The target is the PhoP regulatory network protein YrbL from Chlorobiaceae, or possibly one domain of it.

Target sequence: MVDLSRADFIGKGSSRVCFVHPEDHNKCIKIAYSGNLRVVSEEMKYYRRYLRRGVSWDMLARTYGFVDTSLGRGVVFSLAHDFDGEISKSLDFYLRGENGHFSKDDLGLALMEFKAYLFNQRILVRELKPDNLVYQRLSSGRGRIILVDGIGNNELLPVANYLTIFARRTLSRKWRKFEQRLREMFESCNDT

Starting 64-residue minibinder: MIIRLPLEIRDRDGDYRYYYYEIDPDDGSARSRRYYEEPHRPPRALQRIVNRADDDDYRRYWSA

This is the structural model for those sequences.
Amino acid sequence: MVDLSRADFIGKGSSRVCFVHPEDHNKCIKIAYSGNLRVVSEEMKYYRRYLRRGVSWDMLARTYGFVDTSLGRGVVFSLAHDFDGEISKSLDFYLRGENGHFSKDDLGLALMEFKAYLFNQRILVRELKPDNLVYQRLSSGRGRIILVDGIGNNELLPVANYLTIFARRTLSRKWRKFEQRLREMFESCNDT
Amino acid sequence: MIIRLPLEIRDRDGDYRYYYYEIDPDDGSARSRRYYEEPHRPPRALQRIVNRADDDDYRRYWSA
Repeated sequence: MVDLSRADFIGKGSSRVCFVHPEDHNKCIKIAYSGNLRVVSEEMKYYRRYLRRGVSWDMLARTYGFVDTSLGRGVVFSLAHDFDGEISKSLDFYLRGENGHFSKDDLGLALMEFKAYLFNQRILVRELKPDNLVYQRLSSGRGRIILVDGIGNNELLPVANYLTIFARRTLSRKWRKFEQRLREMFESCNDT
Repeated sequence: MIIRLPLEIRDRDGDYRYYYYEIDPDDGSARSRRYYEEPHRPPRALQRIVNRADDDDYRRYWSA
């Protein structure tokens, strides 16, 4: 059992909290606090599919399965660090906050590579938004986007789970929505 | 190394049953399914952590 009494708390979402793994700082532990484990189970069904398919984990947080903790059952995931050793922050943090040197060219390259990753690996997403993404700084001027939440398929007819052409259609629609969300965020930031 | 993915399945009565799926993450070859009876229950201490994060206007660097 992992003791979380002194573990570093790094985030809270609508259904889970996230801690740095106290025994391996390259990992984190997510724990559902609502008691509704359906979100975790649905997420794990897609991780099972991707593990069996042998996807690349370059731009999707990898799972290491569950662990019992002093705060209940958690699921262990990889935890990205920037080149300077800091825990990588969400894309949302960079788009909204005072960040200095976050260039649109660097973001454009990272987005292009992330889009190619999703389509090549057929990583289905329920919702693409900046707070489900980590921007890992690889140098002072380069970064990589890593998907850390929001995998799955919320279509009524989930044929995209099984057929390549439908997977690409689903991803194209999700990507278009994501692009629109980014444009709206940039307009909001520029107006201020 | 074998990892265990926690999963639910809904039975005929509408109740949830819990199991884990064992898989070798390196090649996906070692596969099994192990059922267990005890549902996961979050402890009260976890709710206090959640409430503190909300009260302190804690910045979030991660979606969870």

The site spans a target helix bearing M44, R48 and L51, a strand bearing F66, loops around F9, Y33 and L71, and a patch near V148. Both structures and binding effects are predictions, obtained by scoring modelled interfaces without any measurement. Each step makes one or more swaps in the binder and is compared with the reference, the best design so far.

Problem. Binder I23, on the second strand, rests against target L51. What does I23A do?

Solution. It scores far below the reference, and the binder cannot be placed reliably. Alanine probably removes useful hydrophobic bulk.

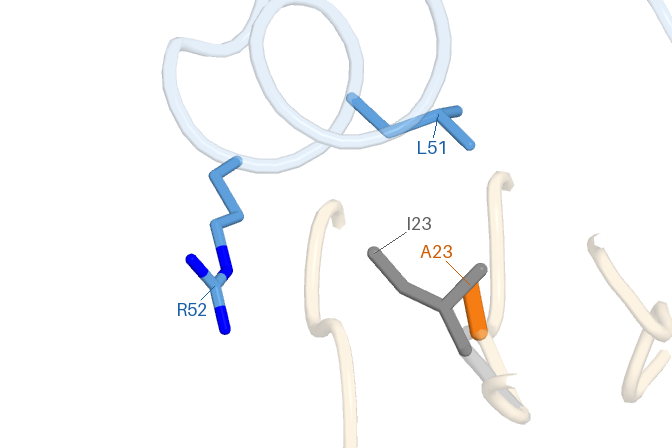
I23A beside target L51 and R52, with the old side chain gray, the new orange and target residues blue. The close-ups each come from a single predicted structure, whose polar contacts are dashed; the text goes by what most predictions agree on, which may be fewer bonds.

Problem. On the binder's strands, P6 touches target M44, F66 and V75, while Y20 also meets F66. How do P6L and Y20I fare together?

Solution. The pair is predicted to be very damaging, and no dependable binding arrangement emerges. The fit around F66 may be disturbed, though neither swap can be blamed alone.

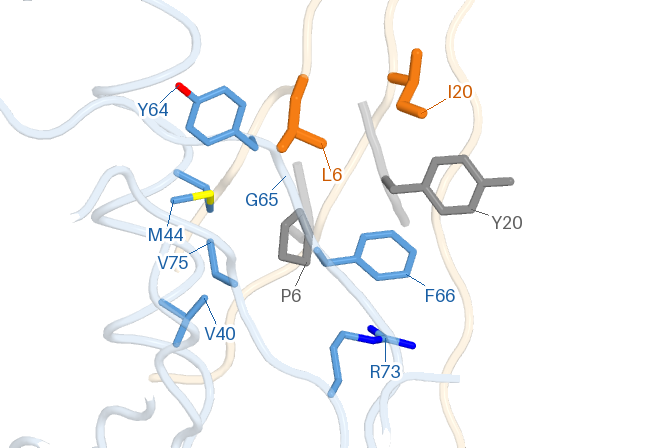
P6L and Y20I, overlaid on the earlier pose, near target M44, F66 and V75.

Problem. W62, in the binder's tail, contacts target V148. What follows from W62I?

Solution. The swap is predicted to be tolerated, and the reference stays. Isoleucine meets target I10 and C18 instead, perhaps trading one hydrophobic contact for another.

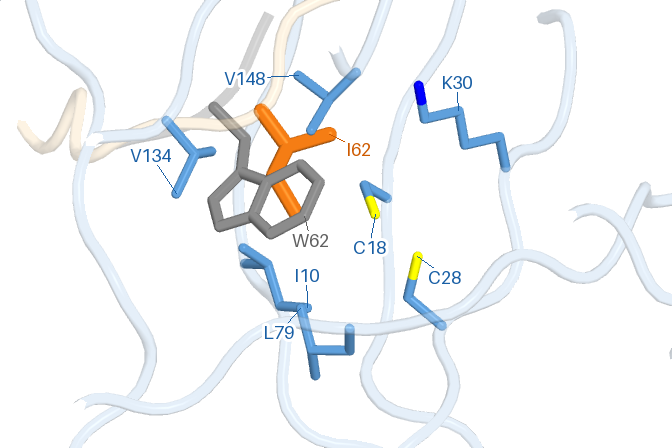
W62I among target I10, C18 and V148.

Problem. Third-strand H40 touches target L37, G72 and R73 and hydrogen-bonds to the R73 backbone. Does H40M matter?

Solution. It scores about level with the reference and is not kept. Methionine retains only G72, while binder Y21 gains a possibly compensating hydrogen bond to target R52.

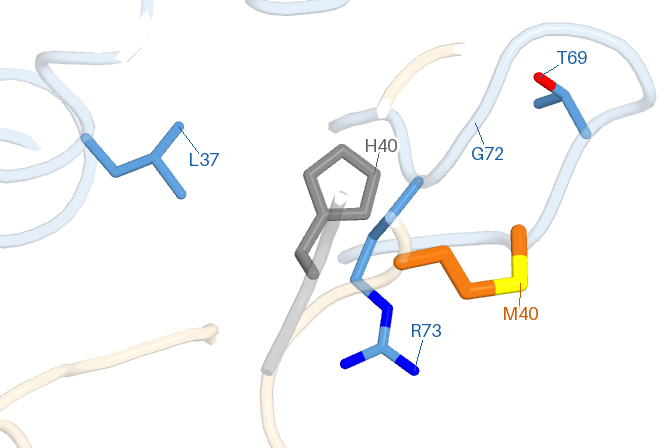
H40M near target L37, G72 and R73.

Problem. L46, on the binder's helix, lies against target Y33 and L71. What about L46V?

Solution. This variant scores below the reference. Valine keeps L71 but loses Y33, probably because it is shorter; it also tends to suit helices less well.

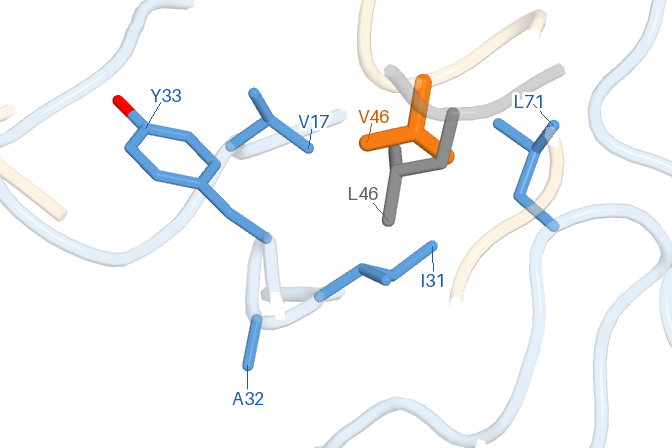
L46V with target Y33 and L71.

Problem. First-strand R4 leans on target F66, and their backbones share a hydrogen bond. What does R4L do?

Solution. It is predicted to be damaging. Leucine only grazes target G65 and F66, and neighbouring binder residues lose contacts, suggesting a loosened strand pairing.

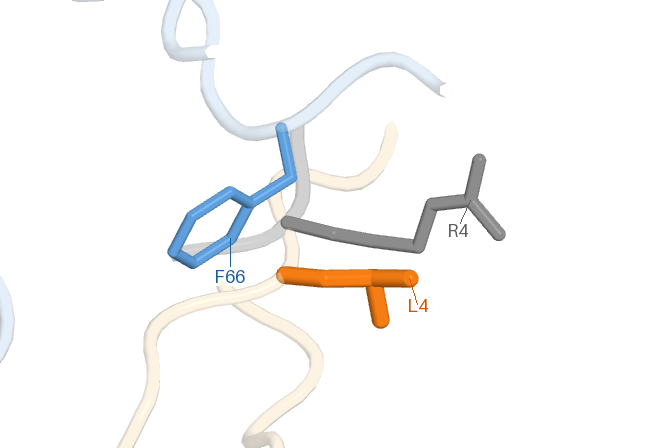
R4L beside target F66.

Problem. Binder I23 meets target L51, and tail residue Y61 meets target K89. How do I23T and Y61I fare?

Solution. Together they score below the reference. T23 has no stable partner, and I61 merely brushes target I10. Lost packing at either position could be responsible.

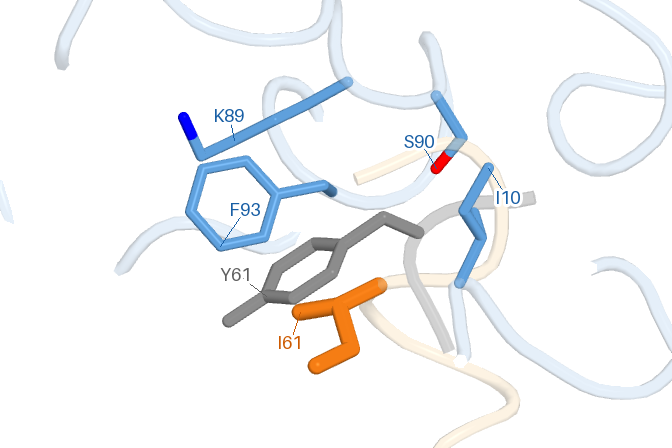
Y61I near target I10 and K89.

Problem. First-strand E8 touches target S41 and forms a backbone hydrogen bond with it; binder I23 touches L51. What follows from E8D with I23Y?

Solution. The combination is predicted to be damaging. D8 keeps the bond but loses the packing, while Y23 touches L51 and bonds to its backbone. Contacts lost along the first strand may outweigh the gains.

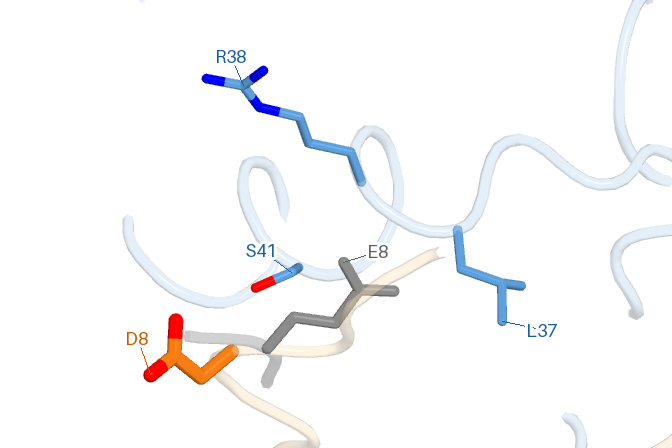
E8D with target L37, R38 and S41.

Problem. Binder H40 still sits against target L37, G72 and R73. What does H40R change?

Solution. It is predicted to be tolerated, leaving the reference in place. Arginine makes no lasting target contact, so histidine's contacts appear dispensable, consistent with H40M.

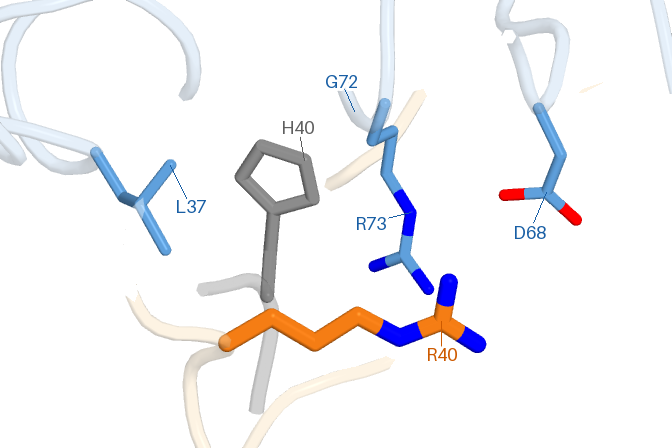
H40R near target L37, G72 and R73.

Problem. Second-strand Y18 has no consistent target partner. How does Y18W fare?

Solution. It scores above the reference and is carried forward. Tryptophan reaches target F66 and R73; its larger ring plausibly suits both an aromatic neighbour and arginine's flat, charged end. Binder I9 also gains target L37 and V40, although L5 loses M44 and L51.

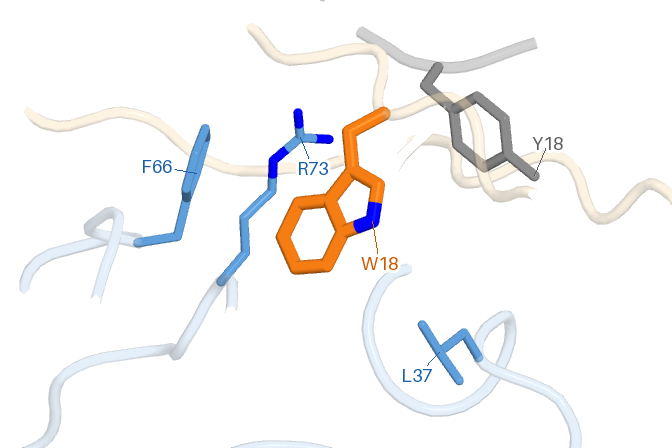
Y18W with target L37, F66 and R73.

Problem. Binder I23 now rests on target R48, while tail residue R59 skims target I10, F93 and N99. What do I23Y and R59E do?

Solution. They are predicted to be severely damaging. Y23 shifts to L51, E59 has no regular partner, and binder I9 loses L37 and V40. Either the added bulk or the reversed charge could be the cause.

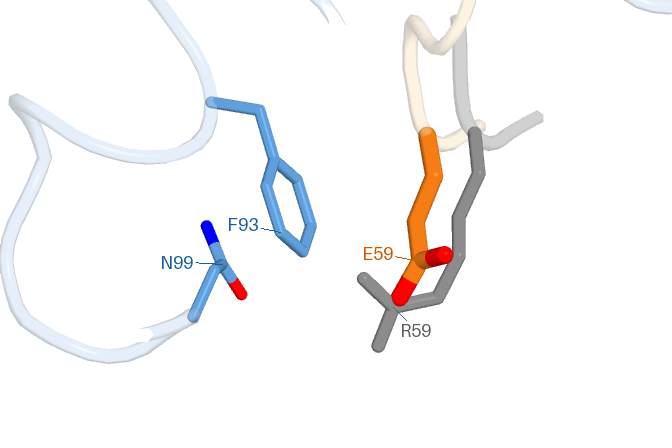
R59E near target F93 and N99.

Problem. Helix residue I49 contacts target F9, F19 and L71, and binder R59 lightly touches I10, F93 and N99. What about I49R with R59E?

Solution. The result scores far below the reference. R49 keeps F9 and F19 and bonds to the target A7 backbone, but loses L71; E59 makes only glancing contacts. A charge may sit poorly in that hydrophobic patch, though R59E, shared with the previous step, is also suspect.

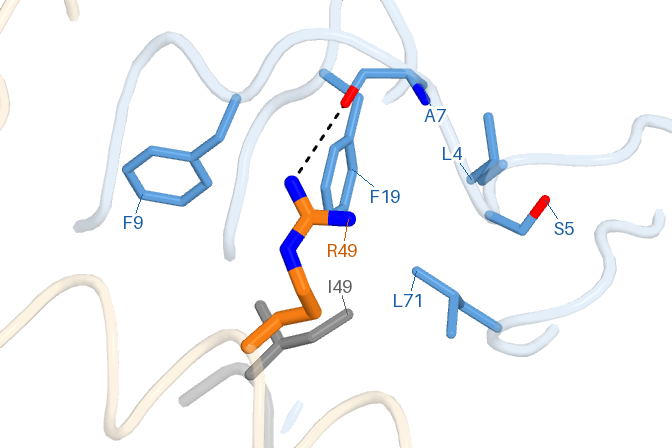
I49R among target A7, F9, F19 and L71.

Problem. Third-strand Y36 touches target F66 and R73 and hydrogen-bonds to D68. What does Y36T do?

Solution. It is predicted to be damaging. Threonine retains only R73, presumably lacking the reach for the other partners.

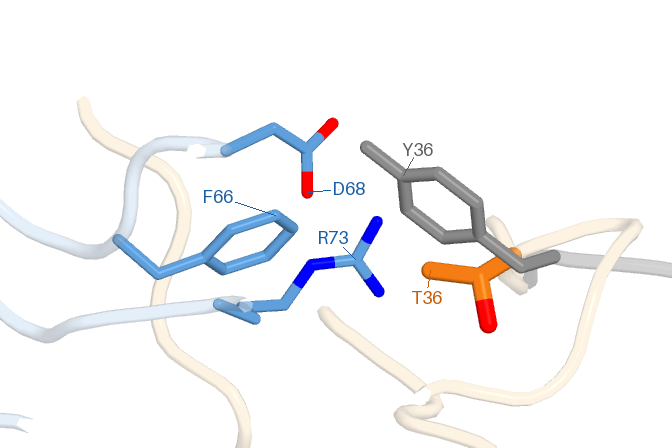
Y36T with target F66, D68 and R73.

Problem. Helix residue Q47 just brushes target Y33. How does Q47F fare?

Solution. It scores far below the reference, leaving the binder's placement uncertain. Glutamine's faint contact does not explain so large an effect.

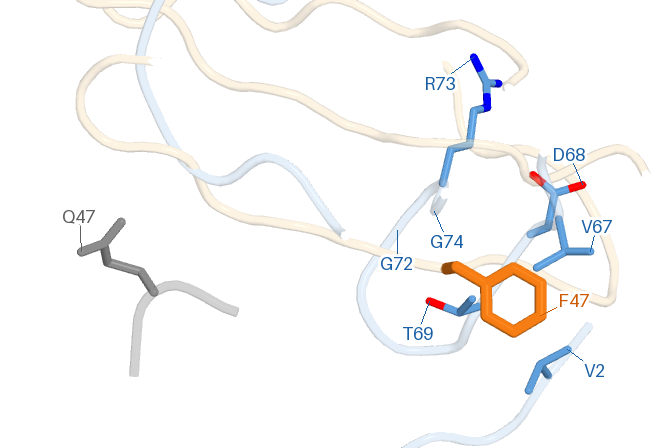
Q47F, overlaid on the earlier pose, near target D68, T69 and R73.

Problem. Binder R4 touches target F66 and bonds to its backbone, while W62 now nestles among target C18, C28, K30, V134 and V148. What follows from R4K with W62Q?

Solution. The pair is predicted to be advantageous and joins the reference. K4 preserves the packing and backbone pairing with F66. Q62 touches target L79 and V148, and its amide hydrogen-bonds to the S78 backbone. Binder V50 and A53 gain backbone bonds to target K12. These polar contacts may help, but neither swap is tested alone.

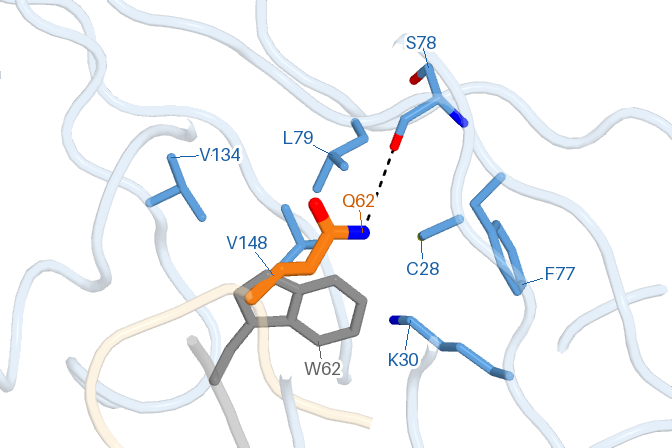
W62Q among target S78, L79 and V148.

The best design carries R4K, Y18W and W62Q. It scores far above the start, with a confidently predicted interface.

Final sequence: MIIKLPLEIRDRDGDYRWYYYEIDPDDGSARSRRYYEEPHRPPRALQRIVNRADDDDYRRYQSA

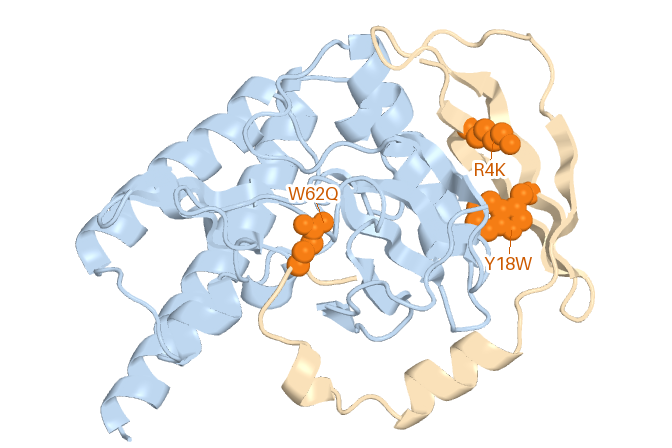
The final complex, with the target pale blue, the binder pale orange and changed side chains as orange spheres.

The predictions favor a binder that pairs a strand with target F66 and surrounds that residue with rings: P6, Y20 and especially W18, the only swap that helps in a step of its own. Position 4 appears to suit lysine or arginine over leucine. Isoleucine remains the choice at 23, and tyrosine beats threonine at 36, although its contacts do not persist in the final model. On the binder's helix, hydrophobic L46 and I49 cover target Y33, F9 and L71. Position 40 accepts varied side chains, as does 62, where glutamine is favored in company with K4.

The predictions argue against shortening binder residues 23, 36 or 46 and against phenylalanine at 47. With less certainty, because the swaps come in pairs, they also disfavor replacing P6 and Y20, or placing tyrosine at 23, arginine at 49 or glutamate at 59, where the retained arginine ends up in a salt bridge with target D92.